Fitting an antibody to a TNT domain

How can an antibody cover exposed aromatic rings while also satisfying the charged groups beside them? Burying a ring is usually favorable, but burying a charge without a partner is costly. This site on a TNT domain-containing protein from Burkholderiaceae presents both.

Target sequence: MAGFGASKTVDVVSEAANSTSTSTAIQTYWPPNSGFFTQPVNQTLEAGTVVSRYGGFYDASGNFVDYGNFVAPADIPYGMRALPPGTDASKPLSVYQVVTPIQNVPTGPASPWFGELGLGTQHQLPLTIQDYLDSGALQLLNRTNPTK

Starting antibody Fv: VH: QVQLVQSGAEVKKPGASVKVSCKASGYFSPSDRDHWVRQAPGQGLEWMGTIRIYLGKTNYAQKFQGRVSMTRDTSTSTVYMELSSLRYEDTAVYYCARAAHGDPPLGPFSDHISLAYWGQGTLVTVSS VL: QSVLTQPASVSGSPGQSITISCTGTSSDTGDYDYISWYQQHPGKAPKLMIYEDSIRPSGVSSRFSGSKSGNTASLTISGLQAEDEADYYCFSQYTKKIWVFGGGTKLTVL

In silico complex, binder last:
Amino acid sequence: MAGFGASKTVDVVSEAANSTSTSTAIQTYWPPNSGFFTQPVNQTLEAGTVVSRYGGFYDASGNFVDYGNFVAPADIPYGMRALPPGTDASKPLSVYQVVTPIQNVPTGPASPWFGELGLGTQHQLPLTIQDYLDSGALQLLNRTNPTK
Amino acid sequence: QVQLVQSGAEVKKPGASVKVSCKASGYFSPSDRDHWVRQAPGQGLEWMGTIRIYLGKTNYAQKFQGRVSMTRDTSTSTVYMELSSLRYEDTAVYYCARAAHGDPPLGPFSDHISLAYWGQGTLVTVSS
Amino acid sequence: QSVLTQPASVSGSPGQSITISCTGTSSDTGDYDYISWYQQHPGKAPKLMIYEDSIRPSGVSSRFSGSKSGNTASLTISGLQAEDEADYYCFSQYTKKIWVFGGGTKLTVL
Repeated sequence: MAGFGASKTVDVVSEAANSTSTSTAIQTYWPPNSGFFTQPVNQTLEAGTVVSRYGGFYDASGNFVDYGNFVAPADIPYGMRALPPGTDASKPLSVYQVVTPIQNVPTGPASPWFGELGLGTQHQLPLTIQDYLDSGALQLLNRTNPTK
Repeated sequence: QVQLVQSGAEVKKPGASVKVSCKASGYFSPSDRDHWVRQAPGQGLEWMGTIRIYLGKTNYAQKFQGRVSMTRDTSTSTVYMELSSLRYEDTAVYYCARAAHGDPPLGPFSDHISLAYWGQGTLVTVSS
Repeated sequence: QSVLTQPASVSGSPGQSITISCTGTSSDTGDYDYISWYQQHPGKAPKLMIYEDSIRPSGVSSRFSGSKSGNTASLTISGLQAEDEADYYCFSQYTKKIWVFGGGTKLTVL
């Protein structure tokens, strides 16, 4: 997650999103420190590492696309990821294997937020999921689409 | 907070080229993209193409393929759009715009591209 | 070659609500496609009003809301004010490499 907090930039000002037709309180709504509970430490994700992410969408041509960059170890329970409400019901869950080592990955526990426990490990990838799928550095193992 | 400042207006003759710059200030993720959008007088917004800031890879609308070139200089936080073989119908305001993945106003978990930051626009007039 | 269709114009009176539509094929505005909306006043750069179908960035009035149902996204403006008179564009990803704007809608406040 980017380094913007819910701070005094409320005027860049946040408004809450609480439905499909309402806005988000962006500055106040999002966790600070890119969602990291403590200062993250850079790690290398070695080849063979298995990660997963709730995210992505299908474009107009039906192709899967994901411009996000946060993943977690594949076995981290949903509540430990501290994601916005409804993410598990609205976003595909993708499981990826690292094929080419990914260097300089900020890593640490997710902040408790959104009413979720947090504290599960999160990785902030330097590039987007789409970039790694395009290059072959990540390989899709499984994707579960939401029923709705 | 991100600001995008574009180079000044240009007057060009048909057949010439124009190169518009877009300098960014503020924080950017290596995963960010720059998008170029133009608007002819009295017309709607027309997407021209995109460049990935860190990787330098580009994608162009078919209409401009072969005439447009997008580049960047990461050391100066500047992207460039060059349009060659100018025609009278290329007279337009050219905008740079950026989507900021995981940055305000979009939040850190966004997985979709929306154009959160816009330059002030650069008028390019093609006339004899 | 816009694949996102908007009405050319809409109008409303101060205080009323209006809705601007953005219609694509099922692959343009399908279950997982996101739409963003931009407001543009004459001589100004566009401003992001709604992203991810319905999320309002900071600094945008709560009078603006977005929704999507089937192949149609909608921008709704309640409590119309004179300053809402502008052009409005929807924007979406068409393929992995290509993005597209709708043709634009001119909103007139009568």

HC and LC mark heavy- and light-chain residues, numbered sequentially along each chain. Each candidate is compared with the parent, the best design so far. All structures are modelled, and every binding outcome is a prediction from those models, not a measurement.

Q: What does LC Q93R do in CDR-L3?

A: It gives a predicted loss. The parent's glutamine lies against target Phe57 and Tyr67 and hydrogen-bonds to the latter. Arginine may be too long for this space, though the candidate has no reliable pose to confirm that.

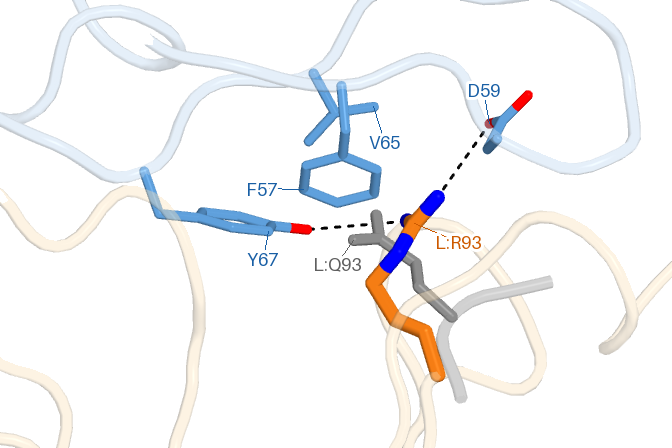
LC Q93R near target Phe57, Asp59 and Tyr67, with the old side chain gray, the new one orange and target residues blue. These views use one predicted model apiece and draw its polar contacts as dashes; a bond that most other predictions lack is treated as absent in the text.

Q: What about HC P30M in CDR-H1 together with LC Q93D?

A: The predicted loss is large. HC Pro30 only grazes target Pro126 and Leu127, but may stiffen its loop, and the short aspartate may fail to reach target Tyr67. The pose is uncertain, and neither change can be blamed alone.

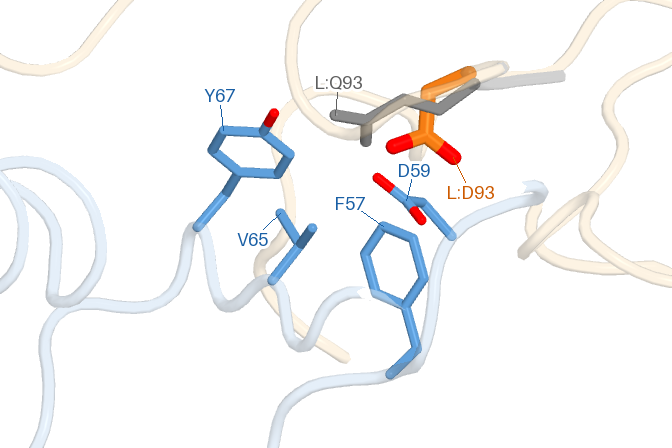
LC Q93D laid onto the parent's pose, near target Phe57, Asp59 and Tyr67.

Q: How does HC P108M fare in CDR-H3?

A: This candidate is expected to be a weaker binder. The proline rests on target Trp30 and Pro31. Methionine stays nonpolar but lacks the rigid ring, which may matter, although no dependable pose emerges.

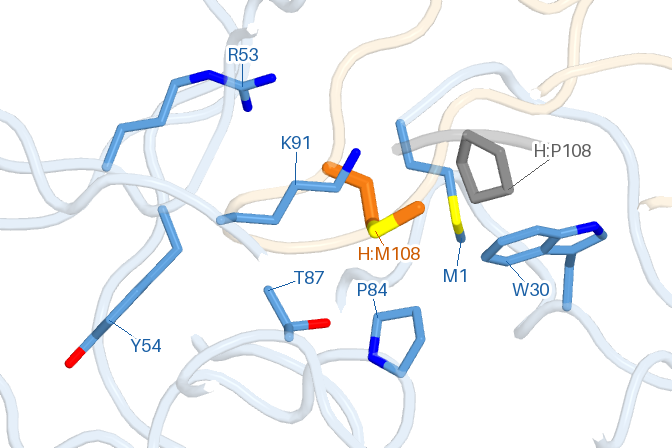
HC P108M laid onto the parent's pose, near target Trp30, Arg53 and Pro84.

Q: What follows from LC Y51L in the framework and LC P57T in CDR-L2?

A: A predicted loss follows. Neither original residue touches the target consistently, and the candidate cannot be placed with confidence, so contacts do not explain the result.

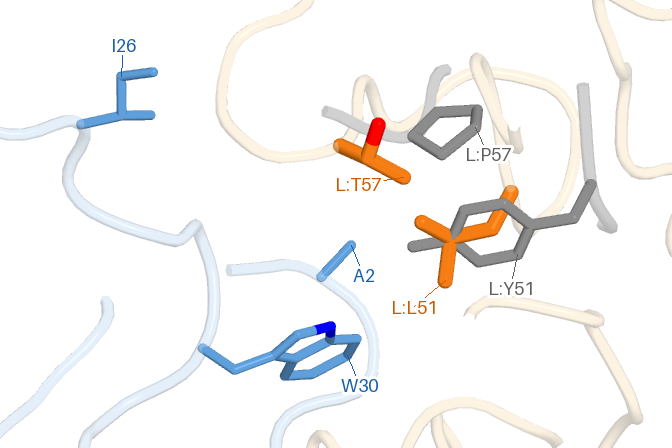
LC Y51L and P57T, with target Ala2, Ile26 and Trp30.

Q: How does LC Y32F in CDR-L1 combine with LC Q93D?

A: Weaker binding is expected. LC Tyr32 packs against target Phe57, Tyr58 and Pro146, and hydrogen-bonds to the Pro146 backbone. Phenylalanine lacks the hydroxyl, while aspartate again shortens position 93. Either could matter, and the pose is unresolved.

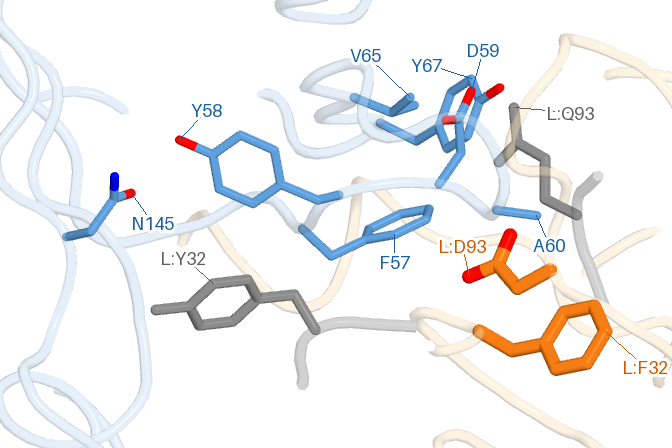
LC Y32F and Q93D laid onto the parent's pose, near target Phe57, Tyr58 and Tyr67.

Q: What happens with HC P108N?

A: It brings a predicted loss, again without a trustworthy pose. Since both a polar and a nonpolar replacement fall short, proline's shape or backbone restraint probably matters beside target Trp30 and Pro31.

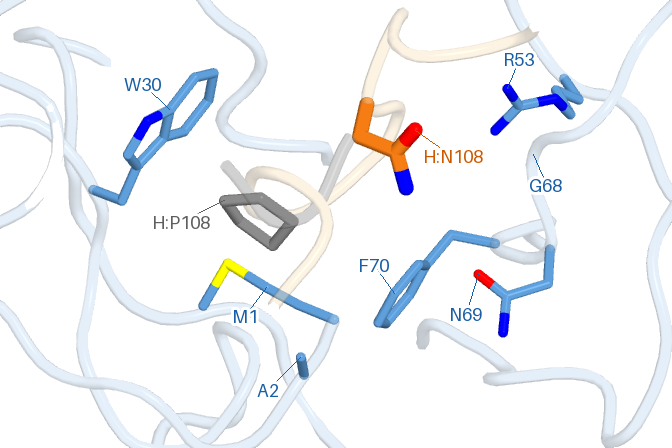
HC P108N laid onto the parent's pose, near target Trp30, Arg53 and Phe70.

Q: And the neighboring pair, HC L106M and G107T?

A: The pair is expected to make a weaker binder. Both original residues merely brush target Trp30. Threonine might restrict a turn that glycine allows, but the pose is unclear and the changes are not separated.

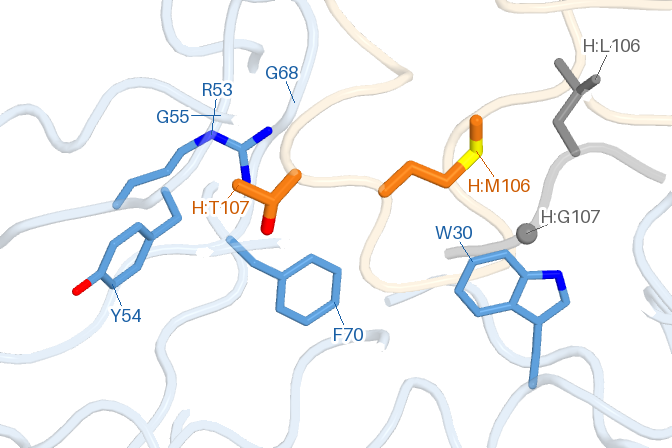
HC L106M and G107T laid onto the parent's pose, near target Trp30, Arg53 and Phe70.

Q: What do HC S31A and R33Y do in CDR-H1?

A: They give a predicted gain and form the new parent. HC Arg33 scarcely reaches target Tyr67, whereas tyrosine packs against it. HC Ala31 trades the serine's packing on target Leu127 for glancing contacts nearby. The pose shifts, so HC His101 stops packing on target Tyr67, and LC Tyr32 on target Phe57 and Tyr58. The new ring contact plausibly helps, though it is not tested alone.

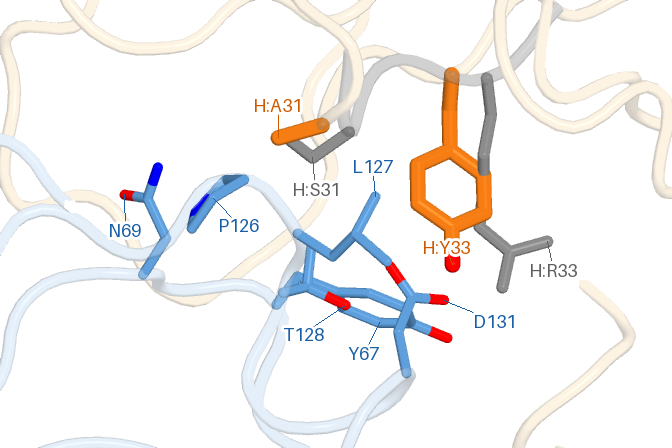
HC S31A and R33Y, with target Tyr67, Pro126, Leu127 and Thr128.

Q: How do LC Y94L and K97Y fare in CDR-L3?

A: This candidate is expected to be a stronger binder, and both changes carry forward. Position 94 only skims target Ala60 before and after. LC Lys97 has no lasting contact, but tyrosine packs on target Tyr67, Gln130 and Asp134, hydrogen-bonding to Asp134 and, through its backbone, to Tyr67. HC Tyr33 also gains hydrogen bonds to target Thr128 and Asp131. Tyrosine's mix of ring and hydroxyl seems to suit this acidic helix, though leucine may contribute too.

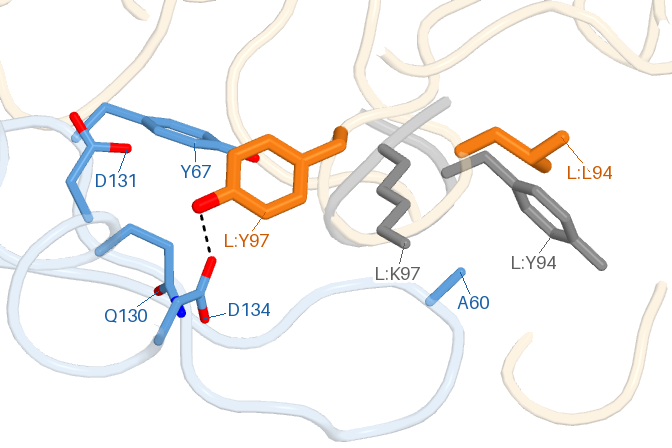
LC K97Y and Y94L, with target Ala60, Tyr67, Gln130 and Asp134.

Q: What comes of LC Q93E?

A: A predicted gain makes this the next parent. Glutamate keeps glutamine's packing on target Phe57 and Tyr67 and its hydrogen bond to Tyr67. It also contacts target Asp59, despite their like charges, and LC Tyr97 gains a hydrogen bond to the target Asp131 backbone. Glutamate matches glutamine's reach, unlike arginine or aspartate, and may accept the Tyr67 hydrogen bond more strongly.

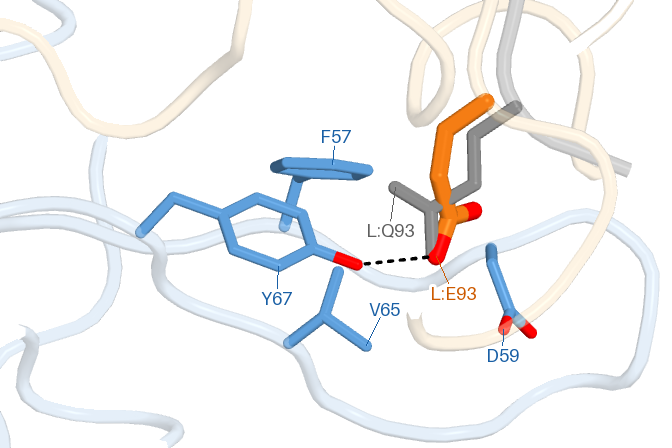
LC Q93E, with target Phe57, Asp59 and Tyr67.

Q: What about HC L106I with LC D28G in CDR-L1?

A: Predicted binding is about level, so the parent stays. Isoleucine, like leucine, just grazes target Trp30, and glycine adds only a faint touch on target Ala60. LC Lys96 loses its packing on target Val65, and LC Tyr97 its bond to the target Asp131 backbone, at no evident net cost.

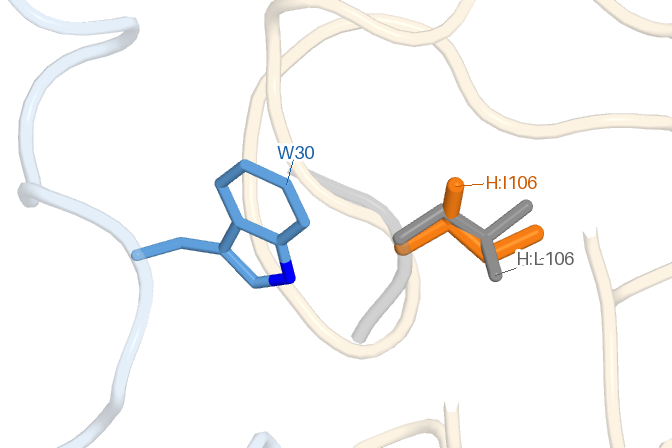
HC L106I beside target Trp30.

Q: What is the effect of HC D111V in CDR-H3 with LC E52F in CDR-L2?

A: A much weaker binder is expected. HC Asp111 packs on target Gly55 and Gly56, hydrogen-bonds to the Gly56 and Tyr67 backbones, and forms a salt bridge with Lys91. Valine keeps none of this, and LC Phe52 loses the glutamate's contact with target Phe4. The pose shifts, taking HC Pro108 off target Trp30 and onto Pro84. Losing the aspartate's polar network is the likelier cause, but it is not isolated.

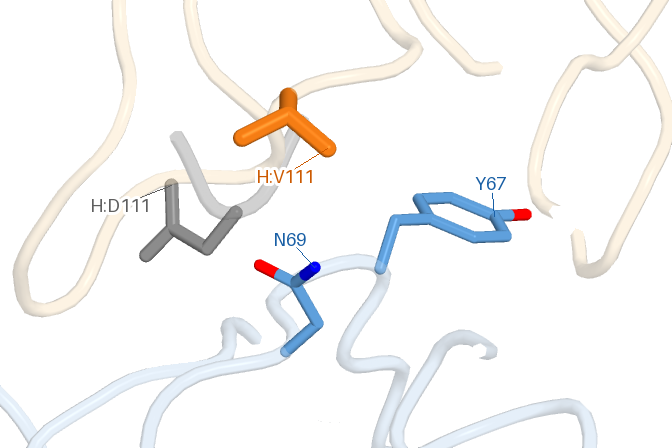
HC D111V, with the parent laid onto the new pose, near target Tyr67 and Asn69.

Q: What does LC Y32F do alone?

A: It is predicted to make little difference and is not kept. In this parent, the tyrosine only brushes target Phe57, Tyr58 and Lys148, and phenylalanine just skims Tyr58. The hydroxyl appears dispensable here, though it may matter in the starting pose.

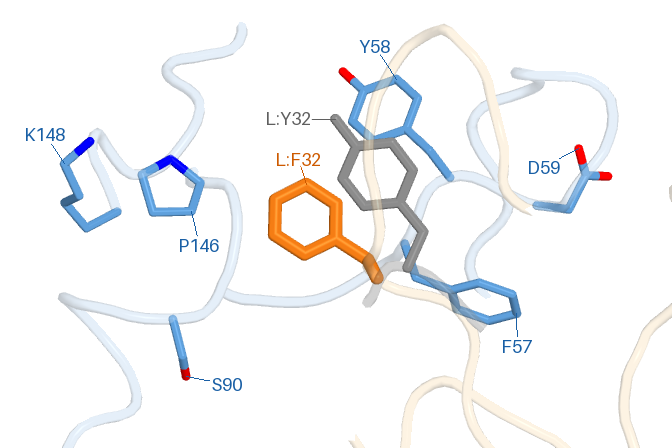
LC Y32F, with target Phe57, Tyr58 and Lys148.

Q: How does LC T29K fare in CDR-L1?

A: Expected binding is essentially unchanged, and the parent stands. Threonine makes no persistent contact, and lysine only grazes target Gly62, finding no acidic partner. HC Phe109 loses its packing on target Phe70 with little apparent effect.

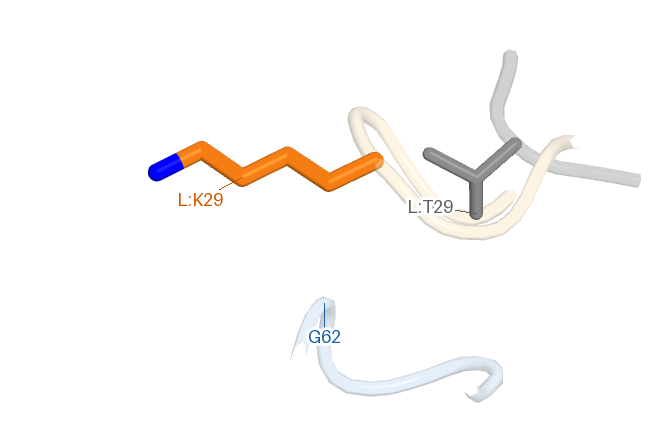
LC T29K, with the parent laid onto the new pose, near target Gly62.

The best design overall carries HC S31A and R33Y with LC Q93E, Y94L and K97Y. It has a confidently modelled interface and a large predicted gain over the start.

Final sequence: VH: QVQLVQSGAEVKKPGASVKVSCKASGYFSPADYDHWVRQAPGQGLEWMGTIRIYLGKTNYAQKFQGRVSMTRDTSTSTVYMELSSLRYEDTAVYYCARAAHGDPPLGPFSDHISLAYWGQGTLVTVSS VL: QSVLTQPASVSGSPGQSITISCTGTSSDTGDYDYISWYQQHPGKAPKLMIYEDSIRPSGVSSRFSGSKSGNTASLTISGLQAEDEADYYCFSELTKYIWVFGGGTKLTVL

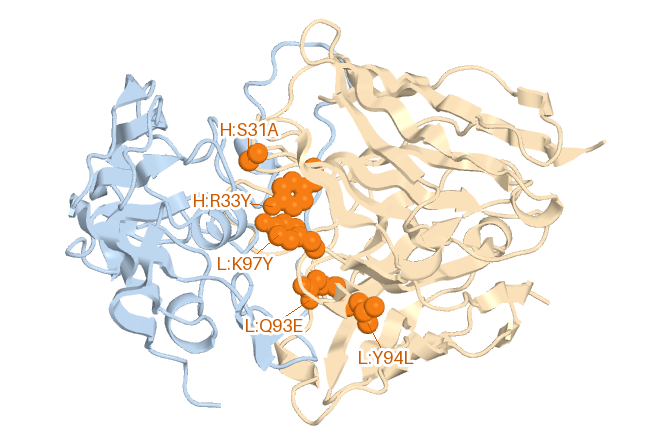
The final complex, with the target pale blue, the binder pale orange and side chains that differ from the start as orange spheres.

The predictions favor surrounding target Tyr67, with tyrosines at HC 33 and LC 97 that also hydrogen-bond to target Asp131 and Asp134, and a glutamate at LC 93 that also packs on target Phe57. They favor keeping HC Pro108, which joins HC Phe109 against target Trp30 and Pro31, and probably HC Asp111 opposite target Lys91. HC Arg52 retains its salt bridge to target Asp131, but is never varied. Avoid arginine, and probably aspartate, at LC 93, flexible replacements for HC Pro108, and a nonpolar residue at HC 111. The changes tried at LC 28, 29 and 32, on the rim of the interface, offer no predicted gain.